Researcher: A lysine on a loop of the target, phosphopantothenoylcysteine decarboxylase from Striga, offers its positive charge to our nanobody.

The target sequence is MDDVAIQEGERWIVVAACGSDSVRHLRELCEHLRGLGRLGHRPVNVAVVCTKSALQSLNWPPVSARGFKFYTDDELLKSMGPDKLNFPPFFGTLWNQAACLVVAPLSANTMAKVSNGMCDNLLTSFVKSWPCEGELRRPIIFCPDVGEGMWAHPVTQQQVDTLQEWGFVVKPQGSGLMADVEIIARLVGQVMGWND

The starting nanobody is QVQLVESGGGLVQAGGSLRLSCAASGSISGILLVGWYRQAPGKQRELVATIYSYSRLAYADSVKGRFTISRDNAKNTVYLQMNSLKPEDTAVYYCRHLLDIDDDLYTYWGQGTQVTVSS

The predicted pose of the binder on its target:
């Protein structure tokens, strides 16, 4: 009710997750990200956008009062169309004001779509419509989870290079699996300049 | 190991200009970002300007339009051109590199260079 605006001093991170085995680590990732609030003594809160397949893999309630906000792709897709300006009010605020977007896990298929500018589902539409204007360009951090075989493929490296060339941060683990959630959280803090 | 050396600071009158340089030595691989930070006395270090990955630039609102970050890849040197300087720009300026090496994150900071802007 009274949380339709971001309070001064609060920092918000949007985490976009689609279905993969690494979604089982999503709660832990969000807890580590919230822990970044100790840096600079300013709260960090997390908003999560999940697909139906990712929801089926979650081990915790989709709604949390502990500094997490949760949105489903059904809720947000209703606002995505030719004339849509109909985001839920607080998500509209996040879309314009959140500190960064973290895509974790990023699947091989979604990486291909994003690197080619497709907008065929919620996540790809998010990436392409993520606001890039403001005091600092708000970064997108991609955390691939594509597996070793697909990671070795030349087209995967081309897609990573494309995202990096556009100025997005890409953080794989060297095997092509999603990086440890603690490392992802440290990366976010360092990219945003919230660390020492 | 990577060592960063800043230079180009000094005393300048309001409205003036300075160009900071940050030369990197040692083995450089896996660059995720390079940037400039500043710290005024009694305040926290704040981000001023960043180059993400290869070429994408971002600036703090307080310096947008006045400061320009650039990089000379051949010399492993990052620059901060500061124009229309104001007394509130007075701070120690630090250069920073964030690297991804062997699946871990490494942050390197320079020792800092003082910029003082007088009225």
């Amino acid at each position: 009710m009274d949380d339709v605006a971001i309070q001064e001093g609060e920092r918000w991170i949007v985490v976009a997750a689609c279905g993969s085995d690494s979604v089982r680590h999503l709660r832990e990732l969000c807890e580590h990200l919230r822990g970044l609030g100790r840096l600079g003594h300013r709260p960090v809160n997390v908003a999560v956008v999940c697909t139906k397949s990712a929801l089926q893999s979650l081990n915790w309630p989709p709604v949390s009062a502990r500094g997490f906000k949760f949105y489903t792709d059904d809720e947000l897709l209703k606002s995505m169309g030719p004339d849509k300006l109909n985001f839920p009010p607080f998500f509209g605020t996040l879309w314009n004001q959140a500190a960064c977007l973290v895509v974790a896990p990023l699947s091989a298929n979604t990486m291909a779509k994003v690197s080619n500018g497709m907008c065929d589902n919620l996540l790809t539409s998010f990436v392409k419509s993520w606001p890039c204007e403001g005091e600092l360009r708000r970064p997108i951090i991609f955390c691939p989870d594509v597996g070793e075989g697909m990671w070795a493929h030349p087209v995967t490296q081309q897609q990573v290079d494309t995202l990096q060339e556009w100025g997005f941060v890409v953080k794989p683990q060297g095997s092509g699996l999603m990086a440890d959630v603690e490392i992802i959280a440290r990366l976010v803090g360092q990219v945003m300049g919230w660390n020492d | 190991q990577v060592q960063l050396v800043e230079s180009g600071g000094g005393l300048v009158q309001a409205g003036g200009s300075l160009r900071l340089s940050c030369a990197a030595s040692g083995s450089i691989s896996g660059i995720l970002l390079v940037g400039w930070y500043r710290q005024a006395p009694g305040k926290q270090r704040e981000l001023v300007a960043t180059i993400y990955s290869y070429s994408r630039l971002a600036y703090a609102d307080s310096v947008k339009g006045r400061f320009t970050i650039s990089r000379d890849n051949a010399k492993n040197t990052v620059y901060l051109q500061m124009n229309s300087l104001k007394p509130e720009d007075t701070a120690v300026y630090y250069c920073r590199h964030l690297l991804d090496i062997d699946d871990d994150l490494y942050t390197y900071w320079g020792q800092g260079t003082q910029v003082t802007v007088s009225s």

What are the answers based on?

Modeller: Structures and binding effects all come from computation, with nothing measured. Numbering is sequential along each chain, with no antibody scheme. Each mutant is compared with the parent, the best design so far.

Researcher: What does Ser53→Ala do in the nanobody's CDR2?

Modeller: Predicted binding is essentially unchanged. Serine rests against target Gln164 and hydrogen-bonds to the Phe168 backbone, while alanine only grazes Gln164. That bond appears dispensable.

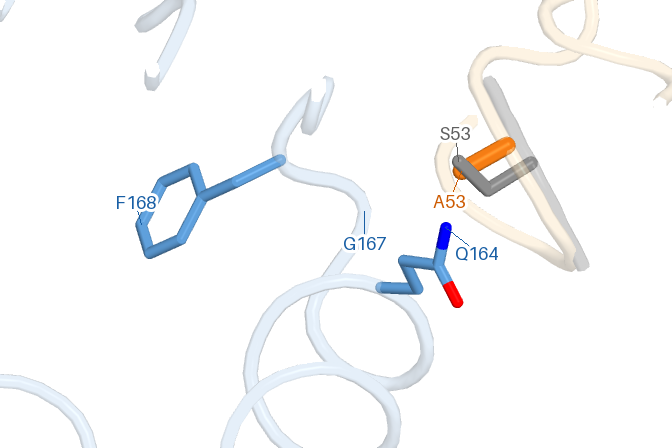
Ser53→Ala near target Gln164, Gly167 and Phe168, with the old side chain gray, the new one orange and target residues blue. Throughout, dashed lines are the polar contacts of just the one model drawn; the text counts only contacts that most of the models share.

Researcher: And Ala58→Val, also in CDR2?

Modeller: It is predicted to destabilize the complex. Alanine sits against target Leu136, and with valine the model finds no reliable placement. A branched side chain may be too bulky here.

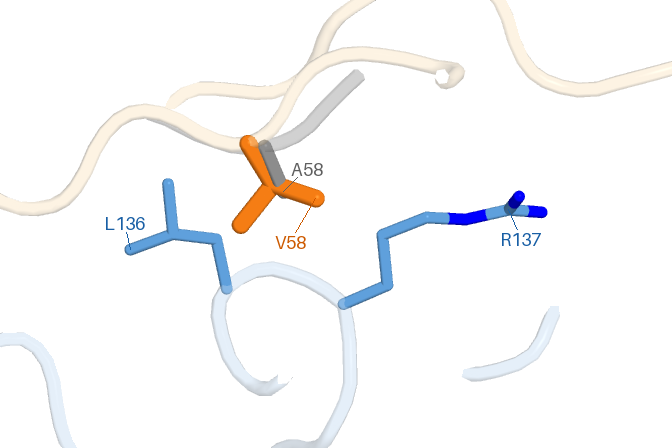
Ala58→Val beside target Leu136 and Arg137.

Researcher: What about Asp100→Glu in CDR3?

Modeller: Predicted binding is much weaker. Aspartate lies against that lysine, target Lys171, and forms a salt bridge with it, whereas the mutant's position is uncertain. Glutamate keeps the charge but is a carbon longer, so reach probably matters.

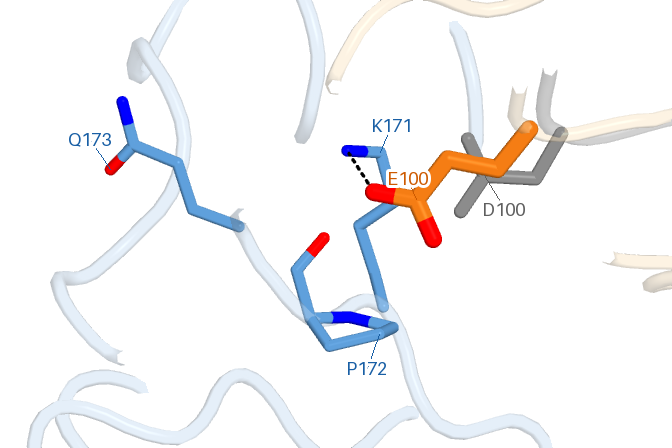
Asp100→Glu beside target Lys171, Pro172 and Gln173.

Researcher: How does Leu32→Ala in CDR1 fare?

Modeller: It comes out far behind in the prediction, with no dependable binding mode. Leucine only brushes target Val169, Val170 and Leu187, which hardly explains so large a loss. It may fill hydrophobic space or support its own loop.

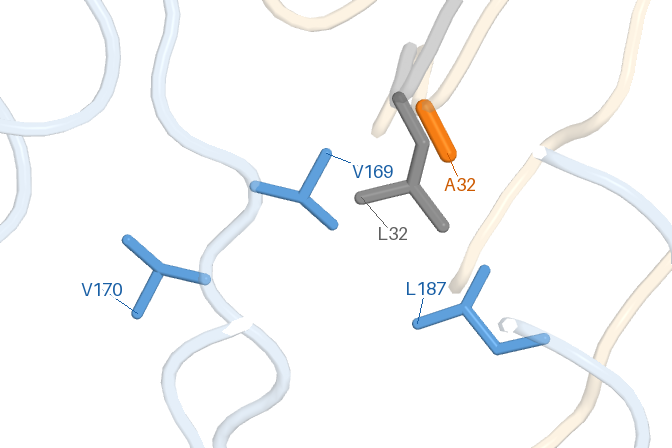
Leu32→Ala near target Val169, Val170 and Leu187.

Researcher: And Leu98→Gln in CDR3?

Modeller: The substitution is predicted to destabilize the complex severely. Leucine lies against target Gln190, and the mutant cannot be placed with confidence. A polar amide is presumably a poor replacement for that nonpolar surface.

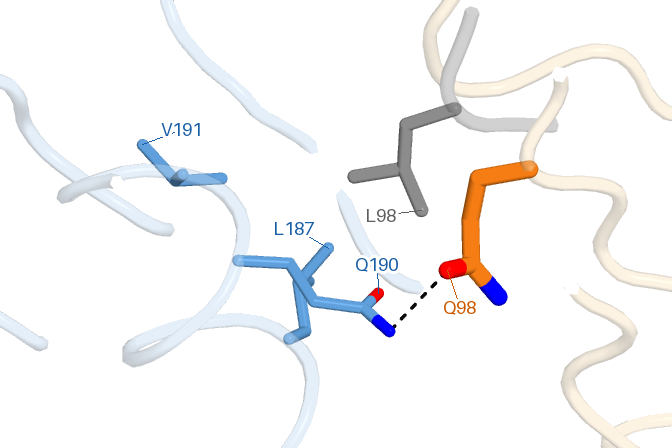
Leu98→Gln beside target Leu187, Gln190 and Val191.

Researcher: What happens with Ser53→Gly?

Modeller: It comes out level in the prediction, so the starting design remains the parent. Glycine gives up serine's contacts and just skims target Phe168 and Val169. Binder Arg56 gains contact with Phe168, while Leu47 leaves target Leu136, Thr107 loses its hydrogen bond to target Gln190, and Asp61 moves away from the like-charged target Glu135. These shifts may offset one another.

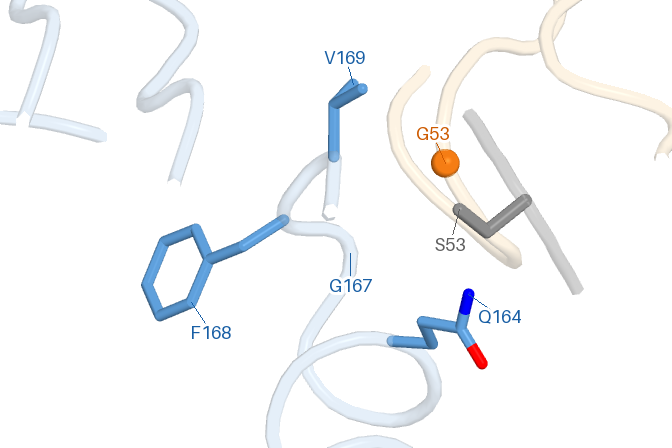
Ser53→Gly near target Gln164, Gly167, Phe168 and Val169.

Researcher: What about Tyr52→His with Tyr54→His in CDR2?

Modeller: Predicted binding is far weaker. The tyrosines cover target Gly167 and Gln164 respectively, and the histidine mutant has no trustworthy pose. Smaller, more polar rings may pack less well, but neither substitution can be blamed alone.

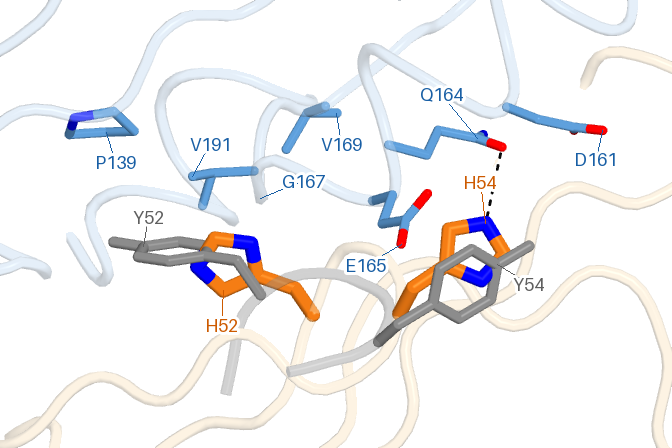
Tyr52→His and Tyr54→His with target residues including Gln164, Gly167 and Val169.

Researcher: And Tyr54→Arg with Leu57→Lys?

Modeller: This mutant comes out far ahead in the prediction and becomes the parent. Tyrosine only packs against target Gln164. Arginine lies along Asp161, Gln164 and Glu165, forms a salt bridge with Asp161, and hydrogen-bonds to Gln164, including backbone to backbone. Binder Ser53 also gains contact with target Gly167 and a bond to the Gln164 backbone. Position 57 has no lasting contact either way, so a positive charge meeting an acidic helix is the likelier cause, though the pair leaves that unproven.

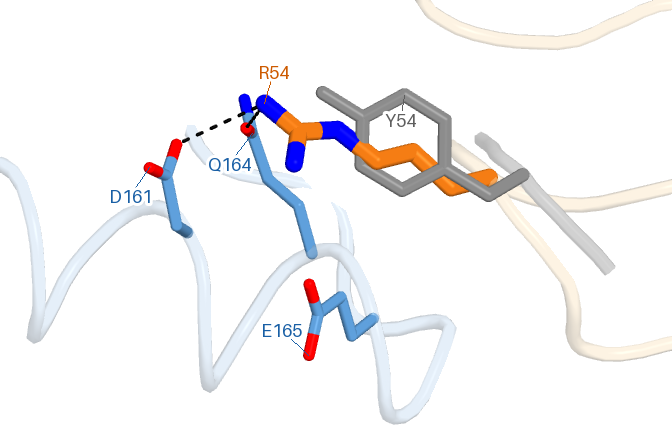
Tyr54→Arg beside target Asp161, Gln164 and Glu165.

Researcher: What does Arg56→Gln do in the same loop?

Modeller: It is predicted to destabilize the complex. In this parent, arginine touches target Cys132, Arg137 and Gly167. Glutamine removes the like-charge pairing with Arg137 but loses Cys132. Binder Leu33 also leaves target Val191, Ser53 stops packing on Gln164, and Ser55 loses its bond to the Glu165 backbone. Those losses may outweigh the relief of repulsion.

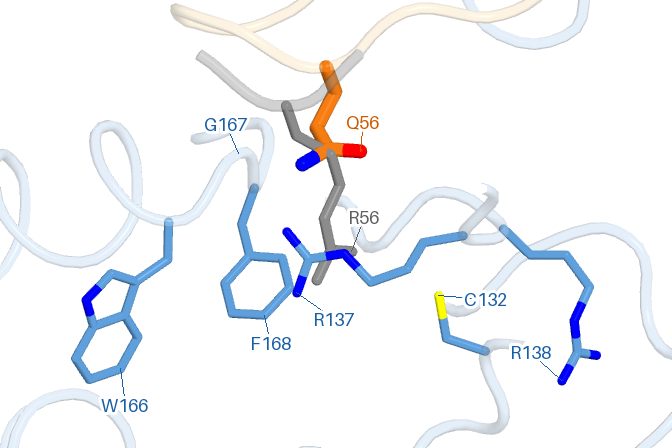
Arg56→Gln with target residues including Cys132, Arg137 and Gly167.

Researcher: And Leu33→Met in CDR1?

Modeller: Predicted binding is stronger, and methionine is carried forward. Both side chains rest on target Val191, and the flexible methionine may fit it better. The contacts don't show why, since binder Arg54 loses packing on target Asp161 and Ala58 leaves target Leu136.

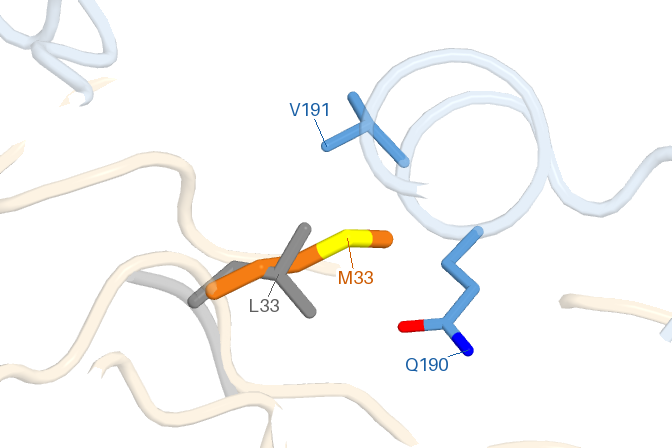
Leu33→Met beside target Gln190 and Val191.

Researcher: What about Arg54→Ser?

Modeller: It falls far behind in the prediction, and its placement is unresolved. The parent's arginine forms salt bridges with target Asp161 and Glu165 and hydrogen-bonds to Gln164. Serine has neither the charge nor the reach, and this single substitution supports the importance of Arg54.

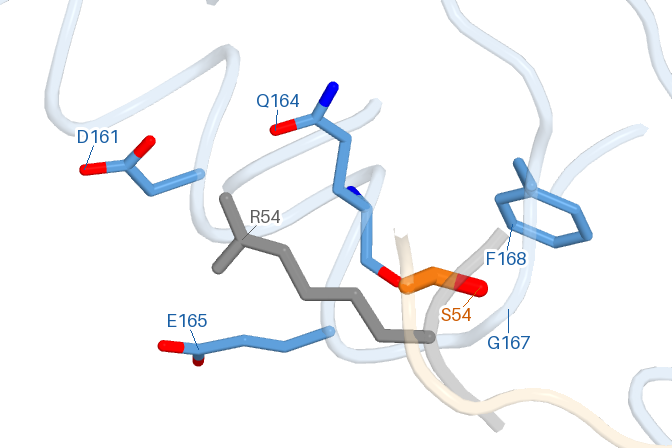
Arg54→Ser with target residues including Asp161, Gln164 and Glu165.

Researcher: How does Tyr59→Lys in CDR2 fare?

Modeller: It is predicted to stabilize the complex and joins the parent. Tyrosine grazes target Glu135, and lysine grazes Gly134. Binder Tyr52 gains packing on target Gly167, while Ser53 loses that contact and its bond to the Gln164 backbone, and Arg54 loses a bond to Gln164. The gain has no clear explanation, although distant attraction to Glu135 is possible.

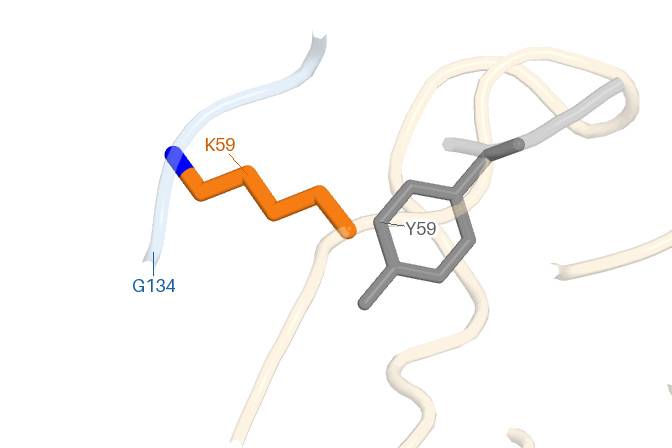
Tyr59→Lys near target Gly134, with the old binder laid onto the new pose.

Researcher: And Tyr52→Glu with Arg54→Tyr?

Modeller: Predicted binding is much weaker. Tyr52 now spreads over target Pro139, Gly167, Val169 and Val191, and glutamate trades that largely nonpolar patch for a salt bridge with Arg137. Tyrosine at 54 still touches target Gln164 but cannot form arginine's salt bridges. Either loss could contribute.

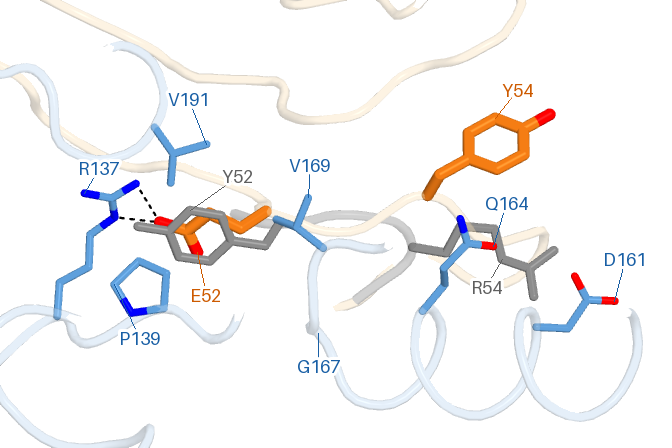
Tyr52→Glu and Arg54→Tyr with target residues including Arg137, Pro139, Asp161 and Gln164.

Researcher: What about Val34→Thr in CDR1 with Ser53→Ala?

Modeller: The prediction barely moves, and the parent stays. Neither residue at 34 holds a target contact, and alanine drops serine's contacts with target Gln164 and Phe168, again without evident cost. Binder Tyr52 picks up target Arg137, while Arg96 loses a bond to target Gln190.

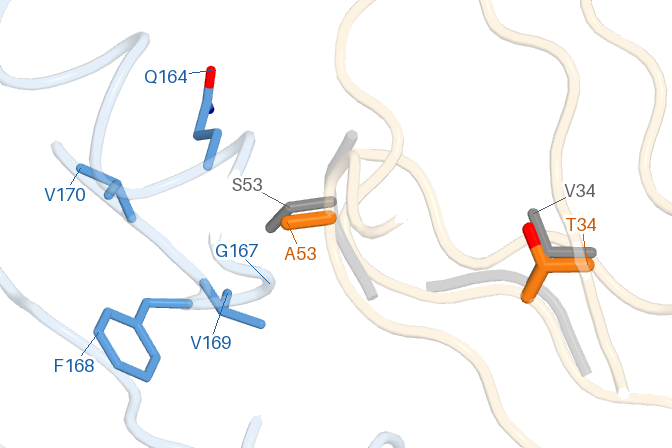
Ser53→Ala and Val34→Thr with target residues including Gln164, Phe168 and Val169.

Researcher: And Arg56→Leu with Ala58→Gly?

Modeller: They come out even with the parent in the prediction and are not kept. Neither original residue now has a persistent target contact. Leucine makes none either, and glycine only brushes target Arg137. The role of position 56 seems to depend on the parent.

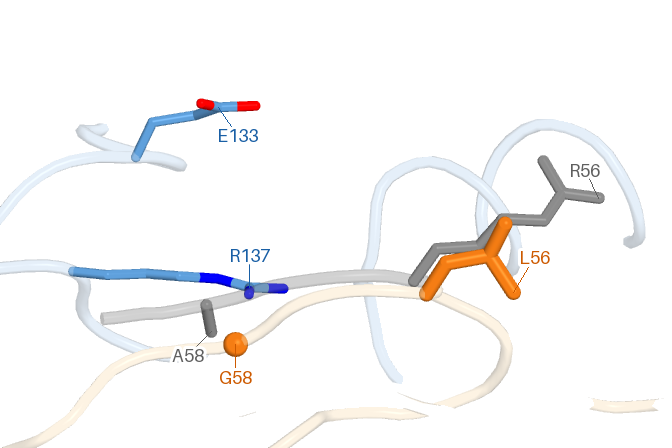
Ala58→Gly and Arg56→Leu near target Glu133 and Arg137.

Researcher: What do Ser53→Tyr and Arg54→His do together?

Modeller: They are predicted to destabilize the complex greatly. Tyrosine keeps none of serine's contacts, and histidine, usually uncharged, touches target Gln164 without the salt bridges. Binder Leu32 and Tyr52 lose target Val169 and Pro139 respectively, and Asp103 loses a backbone bond to target Lys171. Removing arginine could suffice, but bulk at 53 may add to the cost.

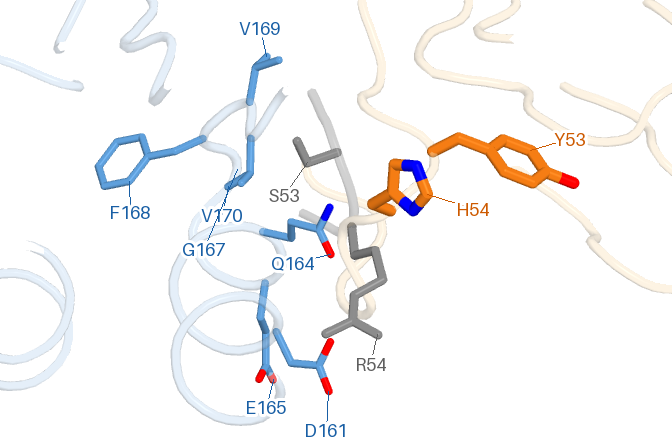
Arg54→His and Ser53→Tyr with target residues including Asp161, Gln164, Glu165 and Phe168.

Researcher: And Arg96→Lys in CDR3?

Modeller: Predicted binding is about the same, so arginine stays. Both residues hydrogen-bond to target Gln190, including its backbone, which suggests that either long donor serves.

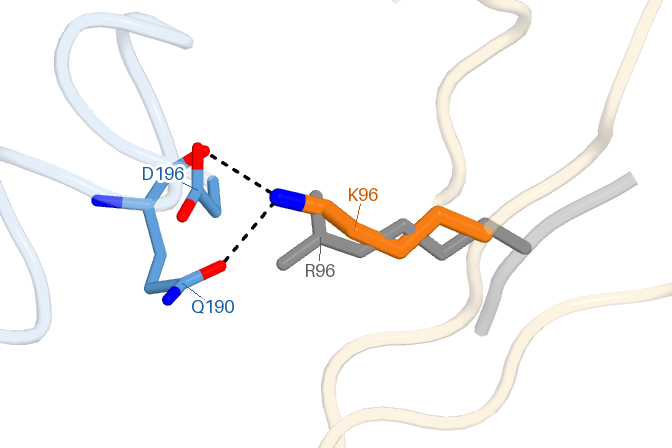
Arg96→Lys near target Gln190 and Asp196.

Researcher: Which design is best overall?

Modeller: The one carrying Leu33→Met, Tyr54→Arg, Leu57→Lys and Tyr59→Lys. Its predicted binding is far stronger than the start's, and its interface is modelled with confidence.

Its sequence is QVQLVESGGGLVQAGGSLRLSCAASGSISGILMVGWYRQAPGKQRELVATIYSRSRKAKADSVKGRFTISRDNAKNTVYLQMNSLKPEDTAVYYCRHLLDIDDDLYTYWGQGTQVTVSS

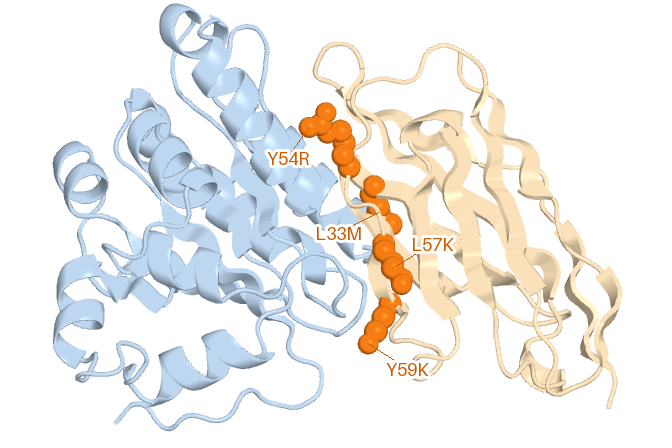
The final complex, with the target pale blue, the binder pale orange and side chains that differ from the start as orange spheres.

Researcher: So what does this target want from a binder?

Modeller: The predictions favor matched charges around a nonpolar patch. Binder Arg54 supplies a long positive side chain for target Asp161 and Glu165, and Asp100 a short acid for target Lys171. The patch around target Pro139, Val169 and Val191 suits binder Tyr52, Leu32 and Met33, with Leu98 against target Gln190. Binder Asp104 pairs with target Arg186, and Leu105 covers target Ile183 and Leu187, though neither is varied here. Position 53 tolerates small residues, 96 takes arginine or lysine, and lysine is favored over tyrosine at 59.

The predictions argue against removing Arg54, lengthening Asp100, shrinking Leu32, making Leu98 polar or putting valine at 58, and, less certainly, against replacing Tyr52.